User: What surface of the target does this nanobody cover?

The target, a transcriptional regulator protein-like protein from the TACK group: MLIQPCEVIVKTLIPSVRAAVSRELIEKHGLRQVDVANFLGVTQAAISQYMRGARGGIMDLSSDEEVMEVVRRIAEGIVKGDLDKYEISLLTCEICYRVRRKGLYRSSGVKMKGKYKEAIDLVCREYDEMRERSGILERLK

The starting nanobody: QLQLVESGGGLVQAGGSMRLSCAASRNIGPDYMGWHRQAPGKQRELVAKIFYHVPYYADSVKGRFTISRDNTKNTVYLQMNSLKVEDTAVYYCAAKDYDESRTYWGQGTQVTVSS

Structure prediction before any mutation:
């Protein structure tokens, strides 16, 4: 069987980021749920679940200010159109970095086996080593 | 292929008002529509844009200009009030879907504000 270190990221982190960004777009930036669903390519039911705080967000990212700093910048970048899709992808890696460094998987009740943690650290190592020199952290301002 | 056609430009006295229109050649689908302007000897700059129905304005025009769109007519509008001589420029309509790298531009319409 293939062990896919990205499965934890896809099943936990990405939905958590999508939910947090959706909430920012709607609550702070005034987008309608239907427009967020169209933009993200998800169902309106998924957006409704994100807004209720239900199962759409496996981790509640709203509890950590350093993670939310990046989430807010992504939402703002979407509305203003001053971040392209690659920059948003790199900022998602920054969220992943901050989530991993702060132990938010564990404190959020995400059951992550040690081999998945090591595999995620290995797969994401290039971002972790390059994050400061990539220039992406300057886009947070 | 998306074509954008601006209209509504011309000569106006300072303090006056003008409305620009931009008609898209296809059904409205772009996530972003907006207006940029270029004064002689300057770089093209953002004036206003609209993401779905959420507007954003450059500081220099905030409170004086209003952007809106009419999806039934594939048209975006720029209502310009309290015009200043500094607003003199060629105004360009722009449209972009988030997932595309390409921005579509109109050919521009001249707005001249006389004192």
């Amino acid at each position: 069987m293939l062990i896919q270190p990205c499965e934890v990221i896809v099943k936990t982190l990405i939905p958590s980021v999508r939910a947090a960004v959706s909430r920012e777009l709607i609550e702070k930036h005034g987008l309608r749920q239907v427009d967020v669903a169209n933009f993200l390519g998800v169902t309106q039911a998924a957006i409704s679940q994100y807004m209720r705080g239900a199962r759409g967000g496996i981790m509640d990212l709203s509890s950590d200010e350093e993670v939310m700093e990046v989430v807010r910048r992504i939402a703002e970048g979407i509305v203003k159109g001053d971040l392209d899709k690659y920059e948003i992808s790199l900022l998602t890696c920054e969220i992943c970095y901050r989530v991993r460094r702060k132990g938010l998987y564990r404190s959020s009740g995400v059951k992550m086996k040690g081999k998945y943690k090591e595999a995620i650290d290995l797969v994401c190592r290039e971002y972790d080593e390059m994050r400061e020199r990539s220039g992406i952290l300057e886009r947070l301002k | 292929q998306l074509q954008l056609v601006e209209s509504g430009g011309g000569l106006v006295q300072a303090g006056g008002s003008m409305r620009l229109s931009c008609a898209a050649s296809r059904n409205i689908g772009p996530d972003y529509m907006g207006w940029h302007r270029q004064a002689p000897g300057k770089q093209r700059e953002l004036v206003a844009k609209i993401f779905y129905h959420v507007p954003y304005y450059a500081d220099s025009v905030k409170g004086r200009f209003t952007i809106s769109r009419d999806n039934t007519k594939n048209t975006v509008y720029l209502q310009m009030n309290s015009l200043k001589v500094e607003d003199t420029a060629v105004y360009y309509c722009a449209a972009k879907d988030y997932d595309e790298s390409r921005t579509y531009w109109g050919q521009g319409t001249q707005v001249t504000v006389s004192s």

Model: It covers two neighbouring stretches of helix and loop, roughly His29 to Phe39 and Gly77 to Ile88. There the target's hydrophobic Leu31, Phe39, Ile78 and Val79 lie among polar side chains and exposed backbone. All structures and binding changes here are computed predictions, not observations. Numbering is sequential along each chain, not by an antibody scheme.

User: Is the nanobody mutant with tyrosine 32 to leucine and lysine 49 to glutamine worse at binding than the start?

Model: No, it is predicted to be better. In CDR1, Leu32 gives up tyrosine's hydrogen bond to the target's Ile78 backbone, while Gln49 in CDR2 keeps lysine's contacts with target Lys80. Elsewhere, binder Tyr52 gains a hydrogen bond to the backbone of target Phe39, and binder Lys96 to that of Gly81 and Leu83. The loops may settle better, though neither edit alone can be credited. This mutant becomes the template for further edits.

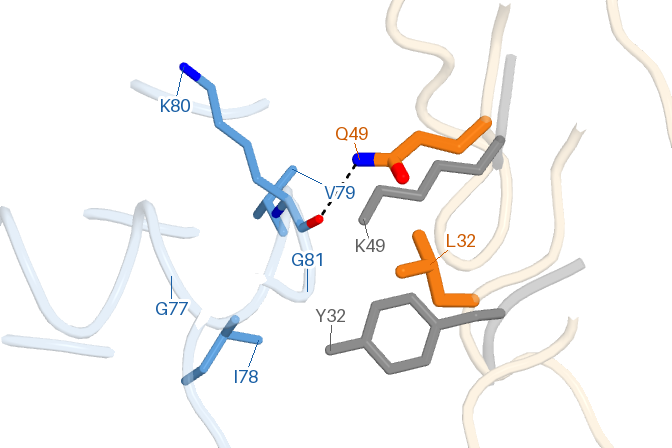
Tyrosine 32 to leucine and lysine 49 to glutamine near target Ile78 and Lys80, with old side chains gray, new ones orange and target residues blue. Each close-up shows one of several predicted models, with close polar atoms joined by dashes; the description keeps to bonds found in a majority of the models.

User: Is leucine 32 to valine with tyrosine 52 to alanine an upgrade?

Model: No, a large predicted downgrade. The template's Tyr52, in CDR2, lies against target Asp35, Asn38 and Phe39, hydrogen bonding to Asn38 and the Phe39 backbone. Alanine reaches only Asp35. Binder Val32 grazes the target much as leucine does, so the missing tyrosine is the likelier cause.

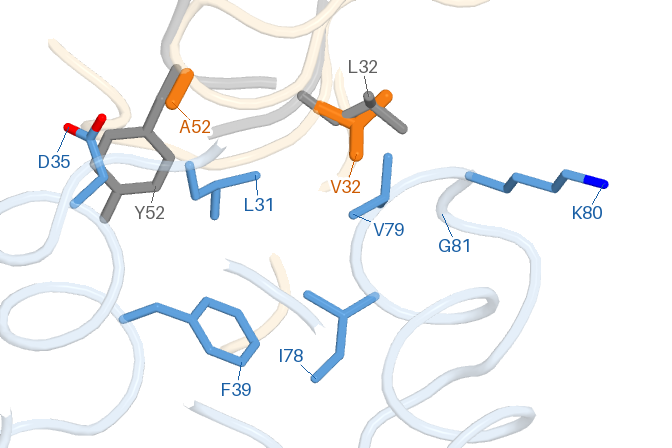
Leucine 32 to valine and tyrosine 52 to alanine, with target Asp35, Phe39 and Lys80.

User: Is the interaction likely to be reinforced by glutamine 49 to lysine and tyrosine 52 to leucine?

Model: No, it is expected to be badly undermined, and no reliable bound structure emerges. The start accommodates Lys49, so suspicion falls on binder Leu52, which lacks tyrosine's ring and hydroxyl.

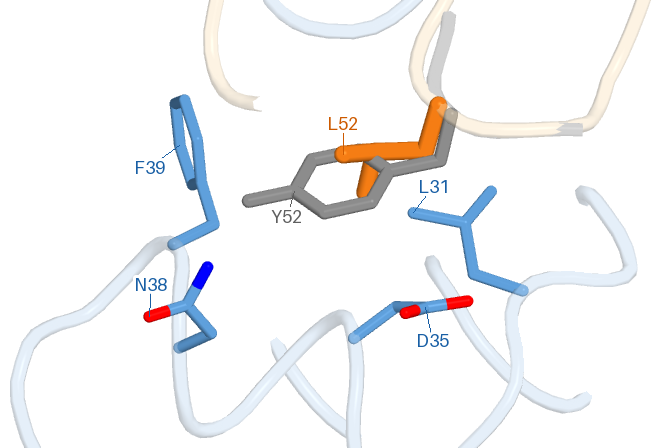
Tyrosine 52 to leucine beside target Asp35, Asn38 and Phe39.

User: What is your verdict on glycine 29 to asparagine with aspartate 97 to serine: a help, a hindrance or neither?

Model: A help to predicted binding, and both edits join the template. Asn29 in CDR1 brushes target Asn38, where glycine has no lasting contact. Position 97 in CDR3 makes no steady contact either way. Its neighbour Tyr98 gains a hydrogen bond to the target's Gly77 backbone and packing against Ile88, although binder Ser101 loses its bond to target Lys85. The benefit may be indirect, through loop shape.

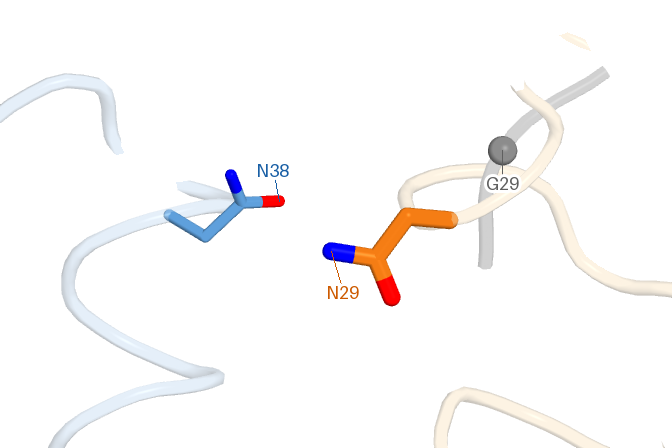
Glycine 29 to asparagine beside target Asn38.

User: Does the mutant with valine 54 to tyrosine and aspartate 99 to asparagine bind worse than this template?

Model: Yes, far worse in the prediction. Tyr54 in CDR2 keeps valine's contact with target Leu31 and adds Val79, while CDR3 position 99 still just skims target Lys85. The contacts do not explain the drop. Crowding by the ring, or losing a negative charge near that lysine, might contribute.

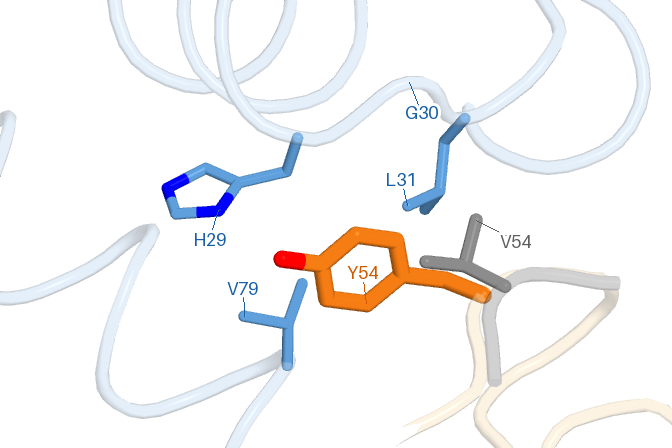
Valine 54 to tyrosine near target Leu31 and Val79.

User: Is tyrosine 52 to glycine with valine 54 to leucine an upgrade?

Model: No, a steep computed downgrade. Binder Leu54 reaches target His29 and Val79 as well as Leu31, but Gly52 retains only a faint touch on target Asp35. The extra packing apparently cannot replace what tyrosine supplies.

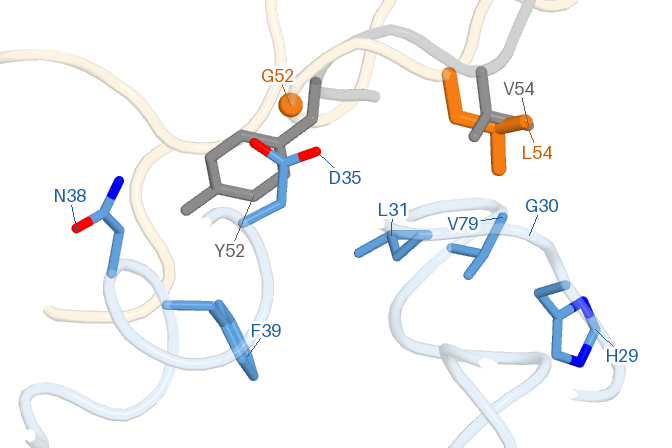
Tyrosine 52 to glycine and valine 54 to leucine, with target His29, Leu31, Asp35 and Val79.

User: Are asparagine 29 to serine and valine 54 to methionine likely to reinforce the interaction?

Model: No, they are predicted to undermine it. Binder Ser29 loses the light contact with target Asn38, while Met54 rests on target Gly30 as well as Leu31. A flexible methionine may cost more to hold in place than valine, but either edit could be responsible.

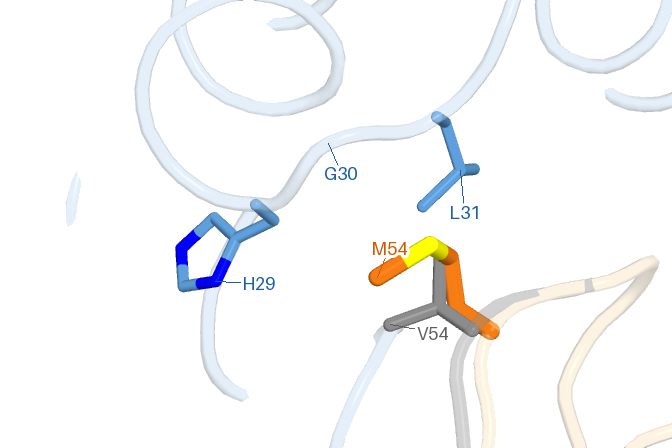
Valine 54 to methionine beside target His29, Gly30 and Leu31.

User: Are leucine 32 to aspartate and tyrosine 98 to asparagine a help, a hindrance or neither?

Model: A major predicted hindrance, leaving the nanobody's placement uncertain. In the template, Leu32 leans on target Lys80, and Tyr98 nestles against target Phe39, Ile78 and Ile88 while hydrogen bonding to the Gly77 and Ile78 backbone. Short polar replacements probably cover this largely hydrophobic surface poorly.

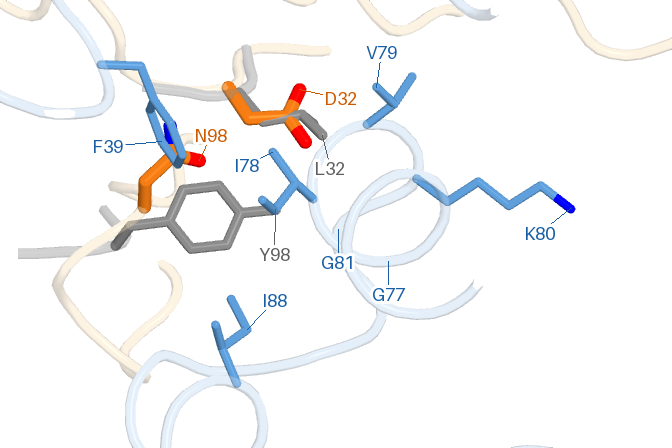
Leucine 32 to aspartate and tyrosine 98 to asparagine, overlaid on the template's pose near target Phe39, Lys80 and Ile88.

User: Is the mutant with leucine 32 to tyrosine and tyrosine 52 to alanine worse than the template?

Model: Yes, its modelled binding is far worse. Binder Tyr32 regains its bond to the target's Ile78 backbone, but binder Tyr98 loses its hold on Gly77 and Ile78, suggesting that the tyrosines compete. Binder Ala52 again reaches only target Asp35.

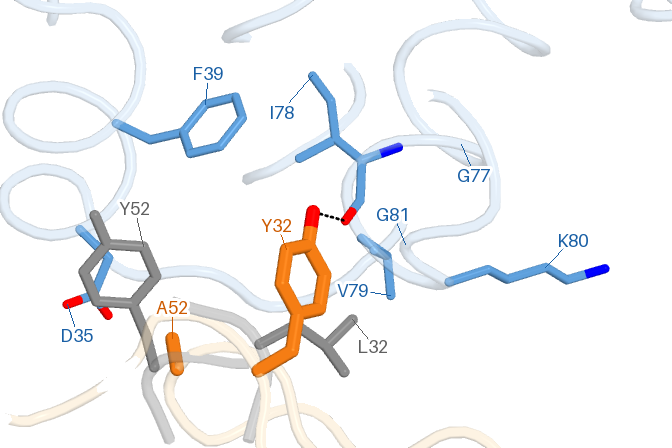
Leucine 32 to tyrosine and tyrosine 52 to alanine, with target Asp35, Gly77 and Ile78.

User: Is phenylalanine 51 to leucine with tyrosine 52 to alanine an upgrade?

Model: No, a large downgrade is predicted. Phe51 in CDR2 sits among target Leu31, Phe39, Ile78 and Val79, and leucine keeps all but Phe39. With Ala52 alongside, neither binder position touches that ring, and the tyrosine's hydrogen bonds are gone. The cost of the leucine itself is unclear.

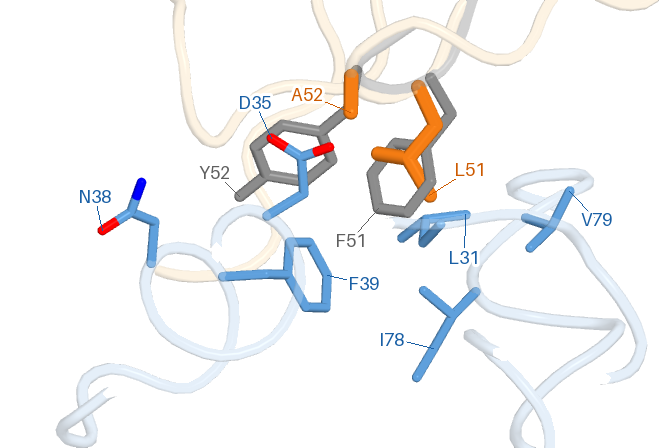
Phenylalanine 51 to leucine and tyrosine 52 to alanine among target Leu31, Phe39, Ile78 and Val79.

User: Would proline 30 to arginine and tyrosine 52 to asparagine reinforce the interaction?

Model: No, they are expected to weaken it greatly, and no dependable complex results. The template's Pro30 lightly touches target Asn38 and Phe39 and may stiffen CDR1. Asparagine can hydrogen bond, but is probably too short to stand in for binder Tyr52.

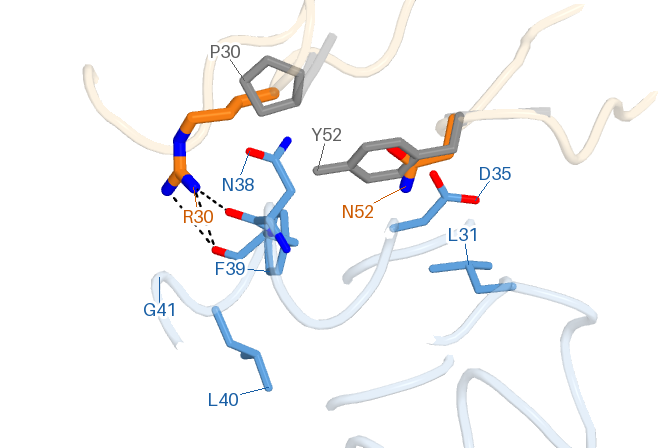
Proline 30 to arginine and tyrosine 52 to asparagine near target Asp35, Asn38 and Phe39.

User: What is the verdict on leucine 32 to glycine with histidine 53 to alanine?

Model: A severe hindrance to computed binding, with no trustworthy placement. The edits remove side chains that rest on target Lys80 and Arg32 respectively, and glycine may also loosen CDR1.

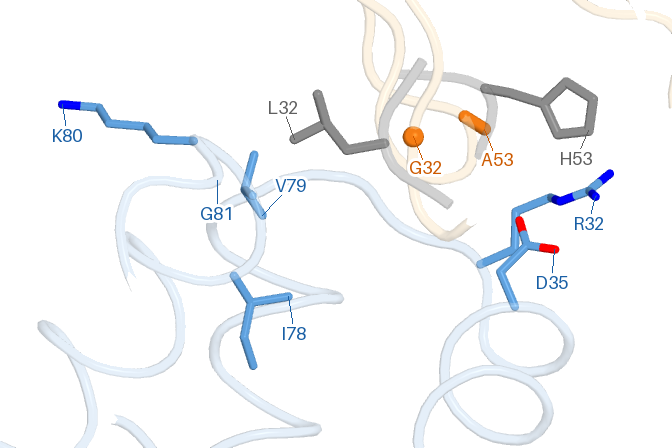
Leucine 32 to glycine and histidine 53 to alanine, overlaid on the template's pose near target Arg32 and Lys80.

User: Is the mutant with glutamine 49 to leucine and lysine 96 to valine a worse binder?

Model: Yes, it is predicted to be much worse, and its bound geometry is unresolved. The template's Gln49 only grazes target Val79 and Lys80, but Lys96 in CDR3 hydrogen bonds to the target backbone at Gly81 and Leu83. Valine's side chain cannot do that, which is plausibly the greater loss.

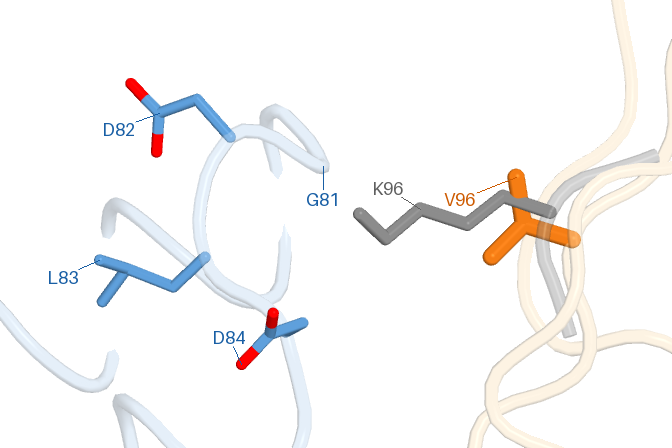
Lysine 96 to valine, overlaid on the template's pose beside target Gly81 to Asp84.

User: Is phenylalanine 51 to tyrosine with tyrosine 98 to threonine an upgrade?

Model: No, a large modelled downgrade, without a convincing bound structure. Binder Tyr51 would bring a hydroxyl into a hydrophobic cluster, and Thr98 seems too short to span target Phe39, Ile78 and Ile88.

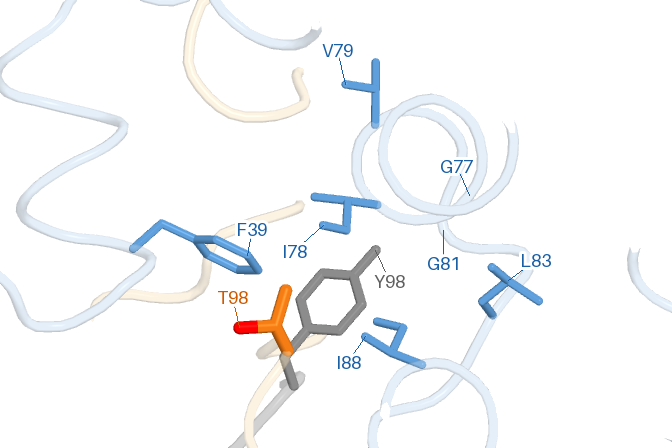
Tyrosine 98 to threonine, overlaid on the template's pose near target Phe39, Ile78 and Ile88.

User: Is phenylalanine 51 to tyrosine with tyrosine 98 to aspartate likely to reinforce binding?

Model: No, predicted binding is sharply undermined, again with no clear placement. Aspartate would put a charge where the binder's Tyr98 ring meets hydrophobic side chains. Both Tyr51 mutants also lose Tyr98, so the added hydroxyl's own effect is unknown.

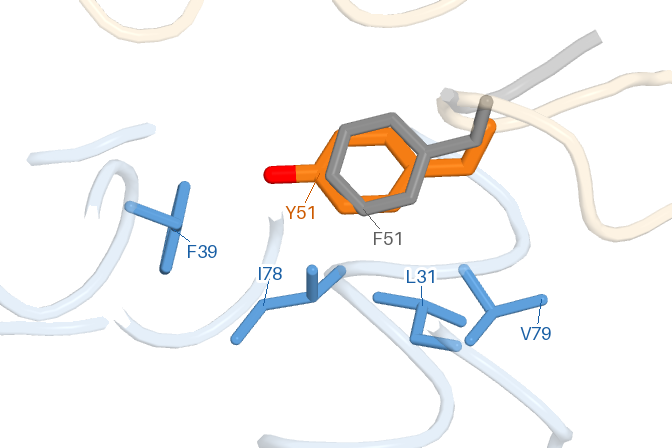
Phenylalanine 51 to tyrosine among target Leu31, Phe39, Ile78 and Val79.

User: Which design ranks highest overall?

Model: The template carrying tyrosine 32 to leucine, lysine 49 to glutamine, glycine 29 to asparagine and aspartate 97 to serine. It is predicted to bind far better than the start, with moderate confidence in its interface.

Its sequence: QLQLVESGGGLVQAGGSMRLSCAASRNINPDLMGWHRQAPGKQRELVAQIFYHVPYYADSVKGRFTISRDNTKNTVYLQMNSLKVEDTAVYYCAAKSYDESRTYWGQGTQVTVSS

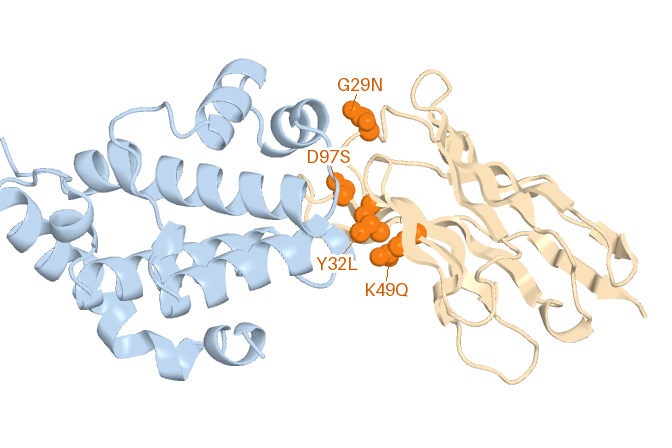
The whole final complex, with the target pale blue, the binder pale orange and side chains that differ from the start as orange spheres.

User: What does this target want from a binder?

Model: The predictions favor aromatic side chains around target Phe39: binder Phe51 in the hydrophobic cluster, with Tyr52 and Tyr98 combining ring packing and hydrogen bonds. They also favor a long donor, binder Lys96, reaching the target backbone at Gly81 and Leu83. Around this core, the preferred binder has Leu32 against target Lys80, His53 against target Arg32 and a compact Val54 against target Leu31.

Because the edits come in pairs, each position's role is an inference. Still, the predictions argue against shrinking the binder's Tyr52 or Tyr98, removing its Lys96 donor, or enlarging its Val54 merely to add contacts.